The target is a TraR/DksA family transcriptional regulator from Gammaproteobacteria. The site is a mostly helical patch where a stretch near the N-terminus meets a later helix and the loop that follows it. The binder is a 123-residue nanobody.

Target sequence: MLSDKQVKHYYQKLMTLKQELQDDIELAQDSAKTVELDQTSTGRVSRGDALQQQAMAKAGLERDQKRFIKVIKALSRISDDDYGWCLRCDEPISEKRLEIMPEAEFCIDCEAKKETQQS

Starting nanobody: DVQLVESGGGLVQPGGSLRLSCAASGFTFSDYTHGWFRQAPGKEREFIGGIMPLGGPTYYAVSVKGRFTISRDNSKNTLYLQMNSLRPEDTAVYYCAAGESLRLRLEEHYDYWGQGTLVTVSS

Backbone model:
Amino acid sequence: MLSDKQVKHYYQKLMTLKQELQDDIELAQDSAKTVELDQTSTGRVSRGDALQQQAMAKAGLERDQKRFIKVIKALSRISDDDYGWCLRCDEPISEKRLEIMPEAEFCIDCEAKKETQQS
Amino acid sequence: DVQLVESGGGLVQPGGSLRLSCAASGFTFSDYTHGWFRQAPGKEREFIGGIMPLGGPTYYAVSVKGRFTISRDNSKNTLYLQMNSLRPEDTAVYYCAAGESLRLRLEEHYDYWGQGTLVTVSS
Repeated sequence: MLSDKQVKHYYQKLMTLKQELQDDIELAQDSAKTVELDQTSTGRVSRGDALQQQAMAKAGLERDQKRFIKVIKALSRISDDDYGWCLRCDEPISEKRLEIMPEAEFCIDCEAKKETQQS
Repeated sequence: DVQLVESGGGLVQPGGSLRLSCAASGFTFSDYTHGWFRQAPGKEREFIGGIMPLGGPTYYAVSVKGRFTISRDNSKNTLYLQMNSLRPEDTAVYYCAAGESLRLRLEEHYDYWGQGTLVTVSS
């Protein structure tokens, strides 16, 4: 069970992460626009390279947006006195995992099962 | 030393709007969780909404979501509740509260309370 001091620590990490993701999403949107502008400059980037760069920028943006949603959900769970528990098995998420990934929704074991099922 | 003082209550017709203020003193306003609660006659005090510290998000009870908006002005140490589309069932004494806990929804998580301001919604 997490103490109030630990929950405040993870809250601060989540707020920092929220801001970093908002900044990264804005930059990724600008980069997607820059790649589209470069497609009009025929002497700098080939058509195939431009499509690959666009696909990579969109994939990065999608990953950041998904992570941002998890951060918002984690903040909501803190407000509901519900933070730090695996959504699948209701066991505690380890402090080591929360220190690296405060937005985590699943313990390491349940996350591994989720990844196996999707593969 | 901590004081919370609500103001802005009064009589308003159904469908009307009202803005409540909560002036705070005696603590670092942005470091605290702030909440609005209300108590209708004969009922228990209920959570309406709250705002988490350090520029954090706001959360609302289902009964008021979309009609009520919480905001803060850190330079004035003041919490606001904008109430729109008011209904007779919104009639209650409205309280602001502050706490060190990040847990918003239950009144036991709040350390400081105002004395309340009455809102009456009636024709």

Every structure and every effect of a swap described here is computed, not measured. Residues are numbered sequentially along each chain, without an antibody numbering scheme. Each candidate is built on the best design so far, the incumbent, and compared with it.

The first candidate is M52F/P57L, both in the binder's CDR2 loop. M52 starts out against target Y11, I78 and S79, and P57 rests on target L75. In the model, the pair appears to impair binding severely. No reliable placement emerges, so there are no new contacts to show which of the larger side chains is responsible.

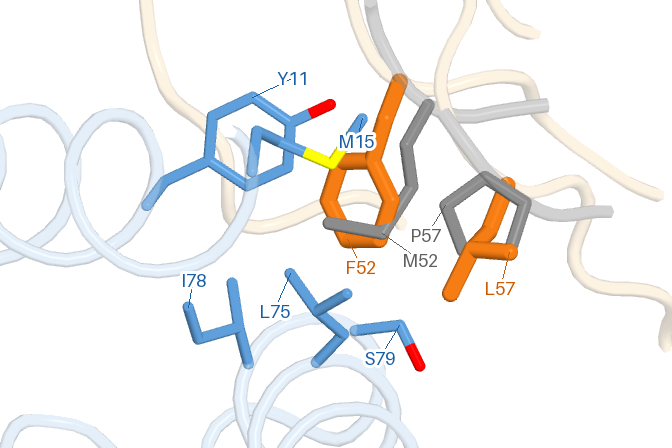
M52F/P57L near target Y11, L75, I78 and S79, with old side chains in gray, new ones in orange and target residues in blue. Throughout, dashed lines are the polar contacts of just the one model drawn; a bond that most other predictions lack is treated as absent in the text.

L54I/P57L pairs the same change beside target L75 with a swap at binder L54, which only grazes target Y11, Q12 and M15. The predicted result is a large loss in affinity. The complex is too uncertain to interpret, though the loop might be affected by losing a rigid proline or by gaining a branch close to the backbone.

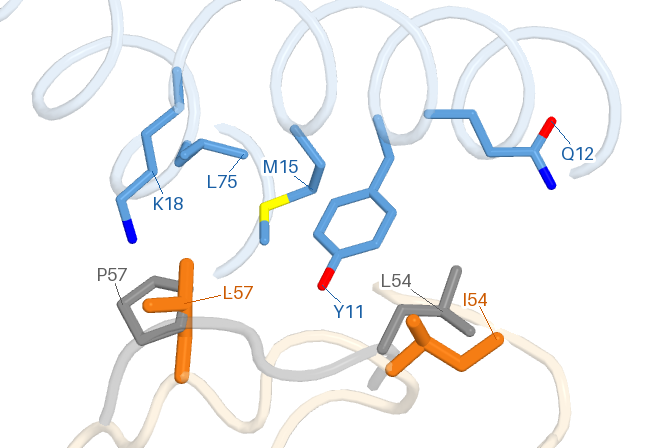
L54I/P57L near target Y11, Q12, M15 and L75.

P57L/E100L again replaces the proline on target L75, and also changes E100 in CDR3, which has a backbone hydrogen bond to target K8. With these swaps, the binder's hold is expected to loosen sharply, and its position becomes unclear. All the candidates so far share P57L, but each has a second swap, so the leucine cannot be blamed alone.

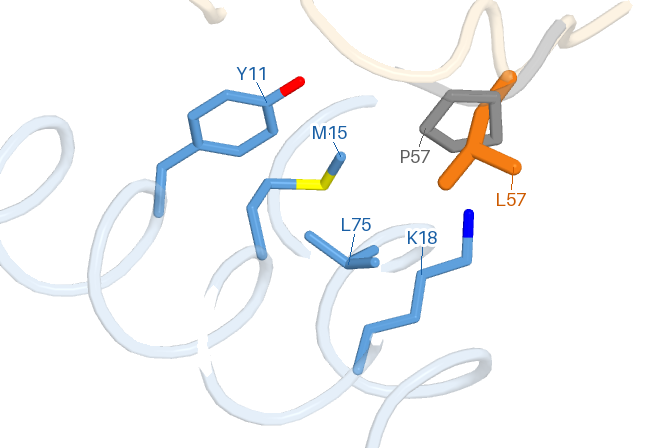
P57L near target Y11, M15, K18 and L75.

G55A/Y59R changes a glycine that brushes target M15, and a tyrosine that lies against target S76 and S79 while hydrogen bonding to the S76 backbone. The model expects binding to fall. It offers no dependable structure, but a flexible arginine may be a poor substitute for a flat ring lying along a helix.

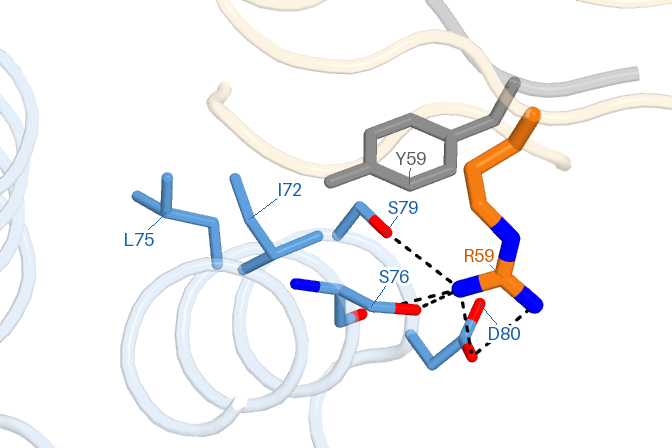
Y59R near target L75, S76, S79 and D80.

M52F/R103A changes the methionine against target Y11, I78 and S79, along with a CDR3 arginine that forms salt bridges with target D4 and D81. Carrying both, the nanobody is predicted to be a far stronger binder, and it becomes the incumbent.

F52 keeps the methionine's partners and adds target L75, while A103 sits against target D81. Elsewhere, binder Y59 gains a hydrogen bond to the backbone of target L75, and binder R105 gains a backbone-to-backbone bond with target S79. Binder P57 shifts from target L75 to M15, and binder P53 stops packing against target Y11 but keeps its hydrogen bond. The ring may fill the hydrophobic patch better, and the alanine may let CDR3 settle closer, though their contributions cannot be separated.

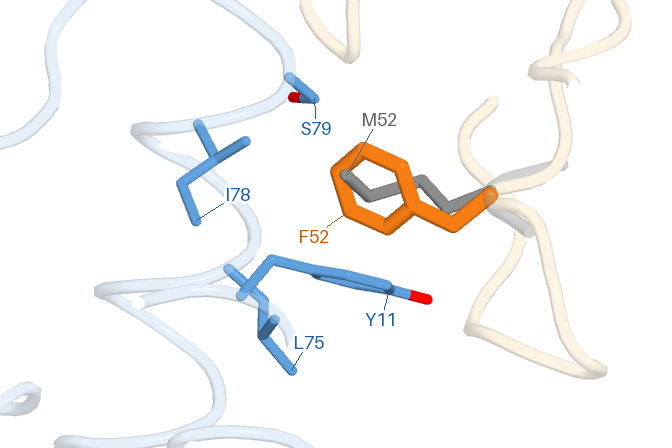
M52F near target Y11, L75, I78 and S79.

P53A/G55L replaces the proline whose backbone bonds to target Y11 and the glycine at the edge of target M15. As modeled, these swaps appear to weaken binding greatly, leaving no trustworthy arrangement. Proline and glycine both have unusual backbone preferences, so the turn in CDR2 may depend on one or both.

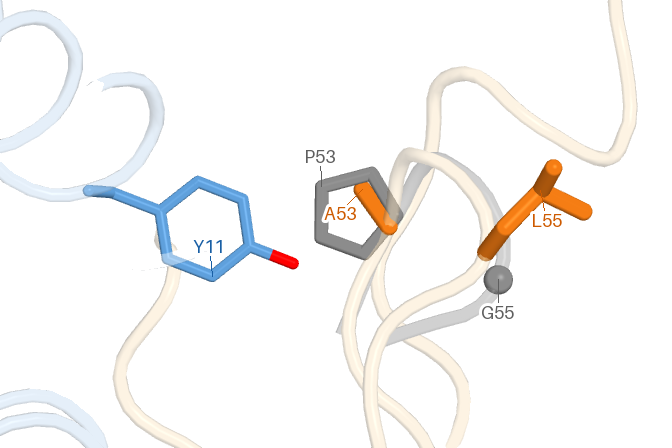
P53A/G55L near target Y11.

F52Y/E100L adds a hydroxyl to the ring that touches target Y11, L75, I78 and S79, and replaces the glutamate whose backbone bonds to target K8. The computed outcome is a steep loss in affinity. The new contacts are uncertain. Burying a hydroxyl among nonpolar groups could be costly, but E100L has also appeared in an earlier losing pair.

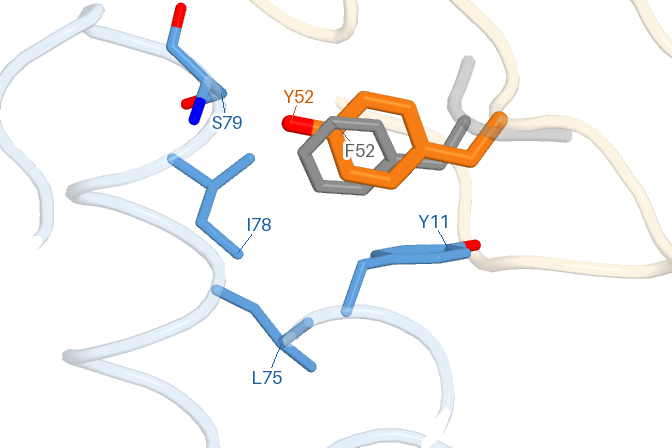
F52Y near target Y11, L75, I78 and S79.

A103R/L106S changes two binder residues that lie against target D81, restoring the original arginine at one of them. With this pair present, the predicted hold loosens drastically, and no clear pose remains. That fits a preference for a small residue at 103, although the loss of leucine's bulk at 106 could also explain it.

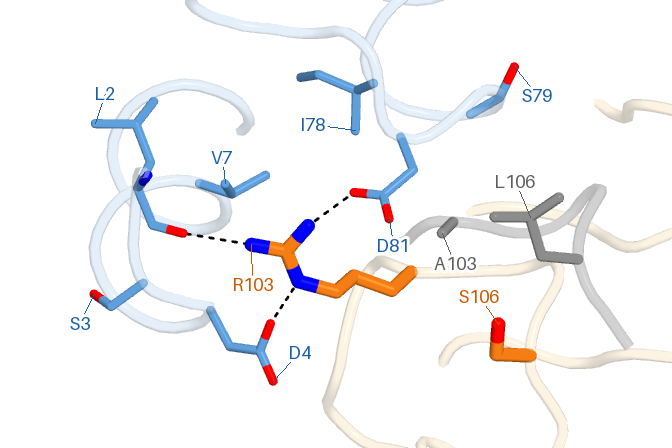
A103R/L106S near target D4, V7, I78, S79 and D81.

L102F/R105N alters two well-connected CDR3 residues. L102 nestles among target V7, K8, Y11 and I78, while R105 packs and bonds with target S79 and forms a salt bridge with target D80. The model expects binding to fall a long way and cannot place the nanobody reliably. The ring may be too large for leucine's niche, and asparagine lacks arginine's reach and charge.

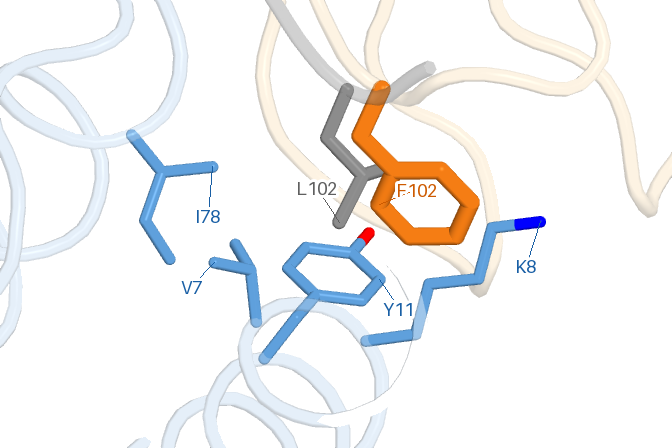
L102F, overlaid on the earlier design's pose, near target V7, K8, Y11 and I78.

F52L/R105T removes the ring from the patch around target Y11 and I78, and the arginine from beside target S79 and D80. So changed, the nanobody is predicted to be a much weaker binder than the incumbent. Without a credible structure, a less well filled patch and a missing positive charge are only possible explanations.

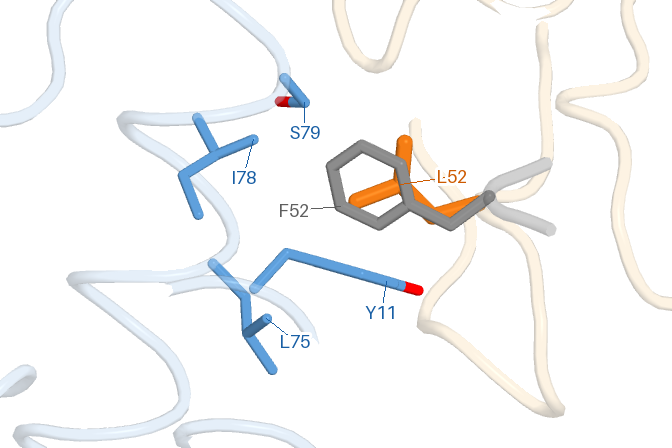
F52L near target Y11, L75, I78 and S79.

E100Y/L106R replaces the glutamate bonded through its backbone to target K8 and the leucine resting on target D81. In the model this appears to enhance binding, and both swaps are carried forward.

Y100 keeps the backbone bond and adds packing against target D4 and K8. R106 lies against target D80, forming a salt bridge with its side chain and a hydrogen bond to its backbone, and binder H109 now presses against target D81. Removing a negative charge and adding a positive one plausibly suits these aspartates, and the tyrosine offers more contact surface.

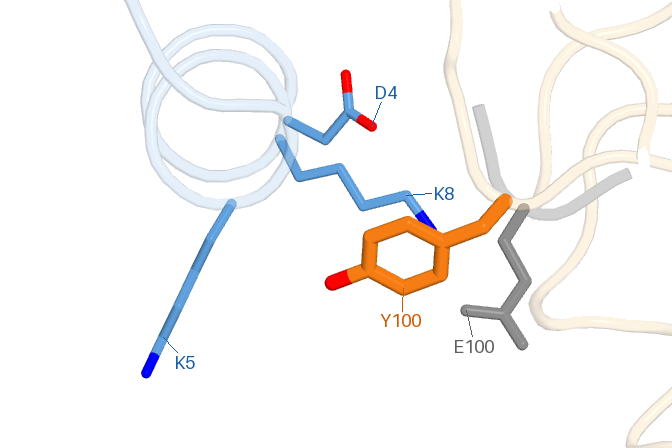
E100Y near target D4, K5 and K8.

P57L/L104I changes the proline, now on target M15, and a leucine that touches target S79 and bonds with it backbone to backbone. The prediction is a loss in affinity. L57 reaches target L75, which binder F52 no longer touches, and I104 keeps the leucine's contacts. These contacts do not explain the loss, though isoleucine's branching might strain the loop.

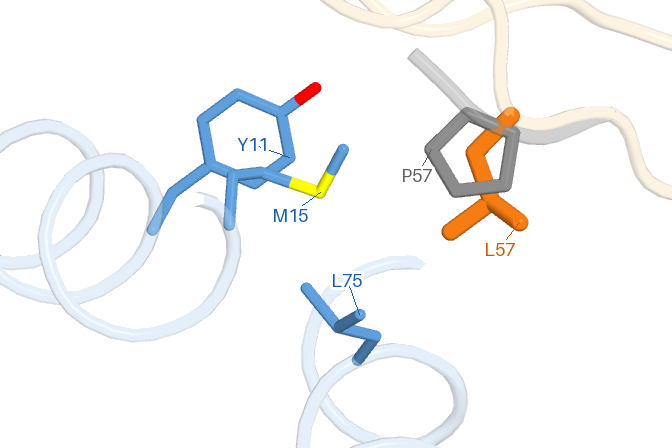
P57L near target Y11, M15 and L75.

P57L/H109R replaces that same proline on target M15, together with a histidine that touches and hydrogen bonds to target D81. With these swaps in place, the hold is expected to tighten, and this candidate becomes the incumbent.

L57 again takes over target L75 from binder F52. R109 stays against target D81 and forms salt bridges with both D4 and D81. Since L57 makes the same contact in the previous candidate, the arginine is the likelier source of the gain, but neither swap is tested alone.

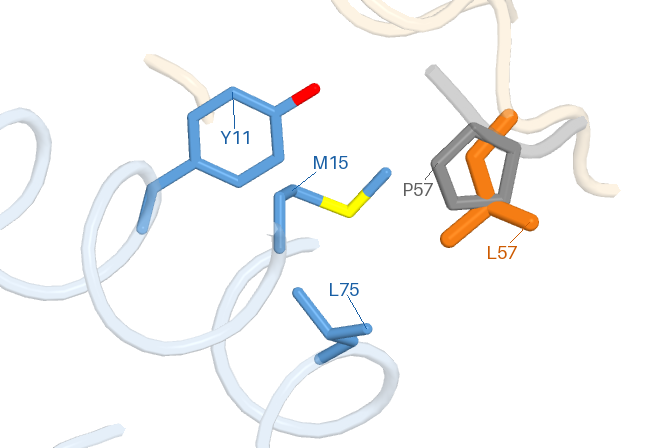
P57L with target Y11, M15 and L75 alongside.

R105Y/R106N removes two arginines. In the incumbent, R105 touches target S79 and D80 and has a backbone bond to S79, while R106 holds the salt bridge and hydrogen bond to D80. The model expects binding to drop steeply.

Y105 keeps the packing but loses the backbone bond, and N106 only skims target D81. A new contact between binder L54 and target Q12 apparently cannot make up for the lost bonds and charge.

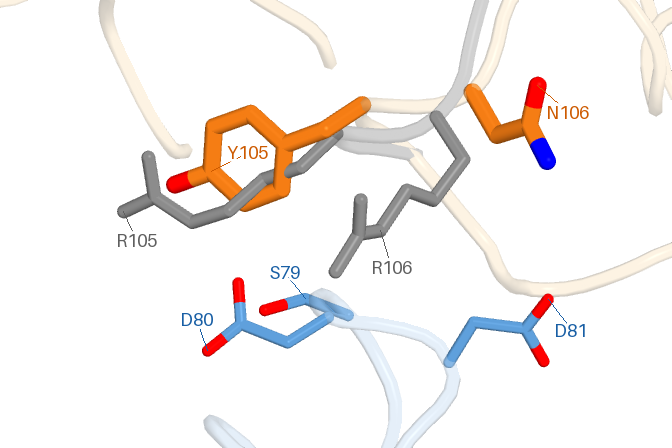
R105Y/R106N near target S79, D80 and D81.

A103G/R106N takes away the methyl group against target D81 and the arginine paired with target D80. Carrying these swaps, the nanobody is predicted to bind more weakly than the incumbent.

G103 makes only glancing contacts, N106 hydrogen bonds to target D81, and binder R105 recovers a salt bridge with target D80. That substitute bridge may be why the loss is milder than when both arginines go.

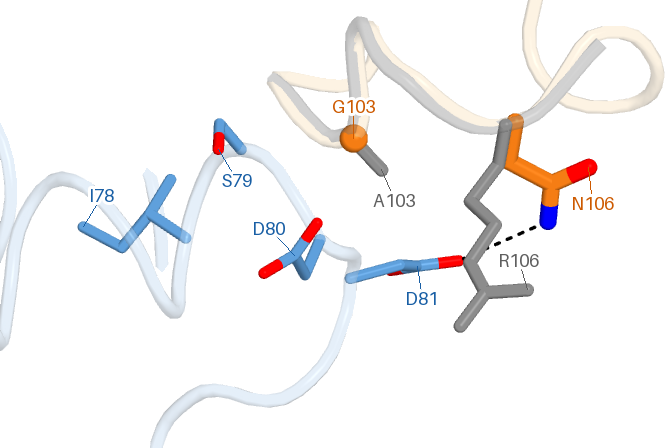
A103G/R106N near target I78, S79, D80 and D81.

R106N/R109S replaces the arginine on target D80 and the one bridging target D4 and D81. The modeled effect is to impair binding severely. N106 has little contact with target D81, and S109 finds no stable partner. Binder R105 again picks up target D80, and binder F52 regains target L75, but one arginine seems insufficient for this acidic cluster.

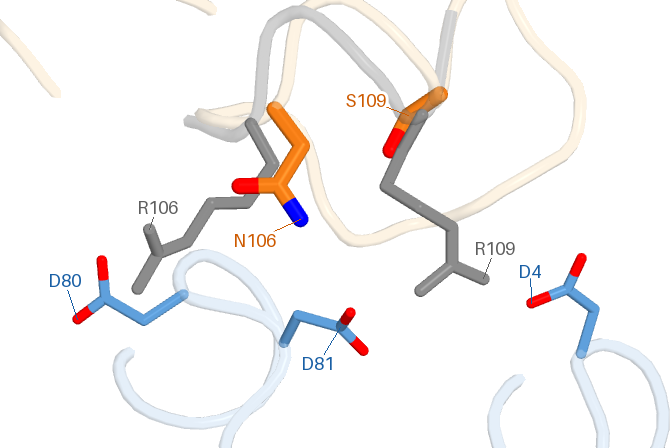
R106N/R109S near target D4, D80 and D81.

Y100L/R109S changes the tyrosine against target D4 and K8 and the arginine spanning target D4 and D81. The computed result is a large loss in affinity. Neither new residue keeps a consistent contact, and D31 in the binder's CDR1 loses its backbone hydrogen bond to target K8.

Binder R106 gains a salt bridge with target D81 but stops packing against D80, and binder F52 regains target L75. The likely problem is that both swaps release the target's N-terminal helix.

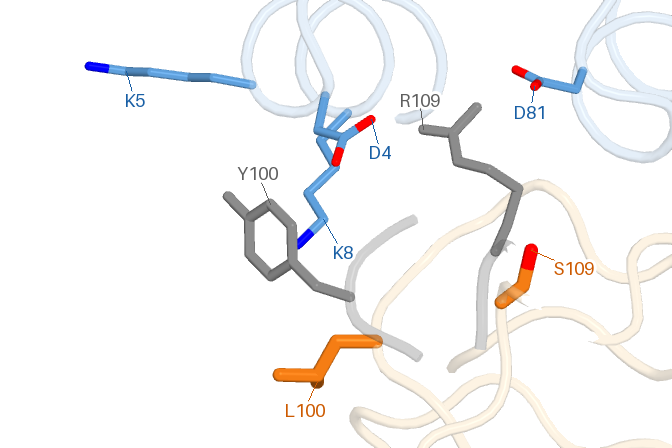
Y100L/R109S near target D4, K5, K8 and D81.

The best design overall carries M52F/P57L/E100Y/R103A/L106R/H109R. It is predicted to bind far better than the starting nanobody, and its interface is modeled with confidence.

Final nanobody: DVQLVESGGGLVQPGGSLRLSCAASGFTFSDYTHGWFRQAPGKEREFIGGIFPLGGLTYYAVSVKGRFTISRDNSKNTLYLQMNSLRPEDTAVYYCAAGYSLALRREERYDYWGQGTLVTVSS

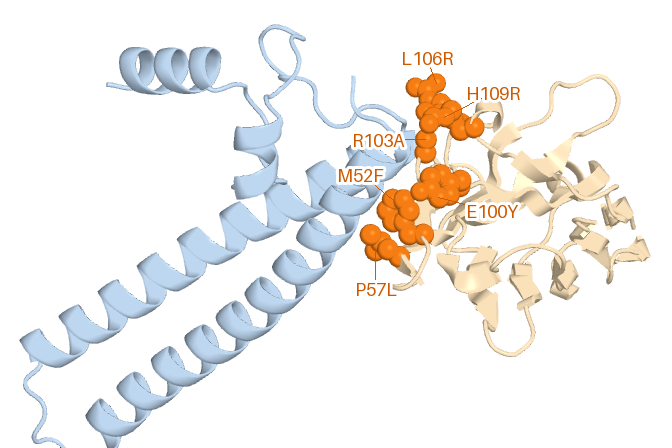
The final complex, with the target in pale blue, the binder in pale orange and the side chains that differ from the start as orange spheres.

The predictions favor a binder that covers the hydrophobic patch formed by target V7, Y11, L75 and I78, using phenylalanine at binder position 52 and leucine at 102. Leucine at 57 is compatible with this arrangement, though its own benefit is unproven. They also favor positive charge facing target D4, D80 and D81, and its placement seems to matter: the best design has arginines at 105, 106 and 109, but a small alanine at 103.

Around these, the predictions favor tyrosine at binder position 100 against target D4 and K8, and tyrosine at 59 along target L75, S76 and S79. Backbone hydrogen bonds complete the interface, linking binder D31 and Y100 to target K8, binder P53 to target Y11, and binder L104 and R105 to target S79.

The changes to avoid, all judged from paired swaps, are neutral replacements for the three arginines, tyrosine or leucine at 52, arginine at 59, leucine at 100, phenylalanine at 102, and arginine or glycine at 103. The predictions also favor keeping binder P53, L54, G55 and L104, which may help hold the loops in shape.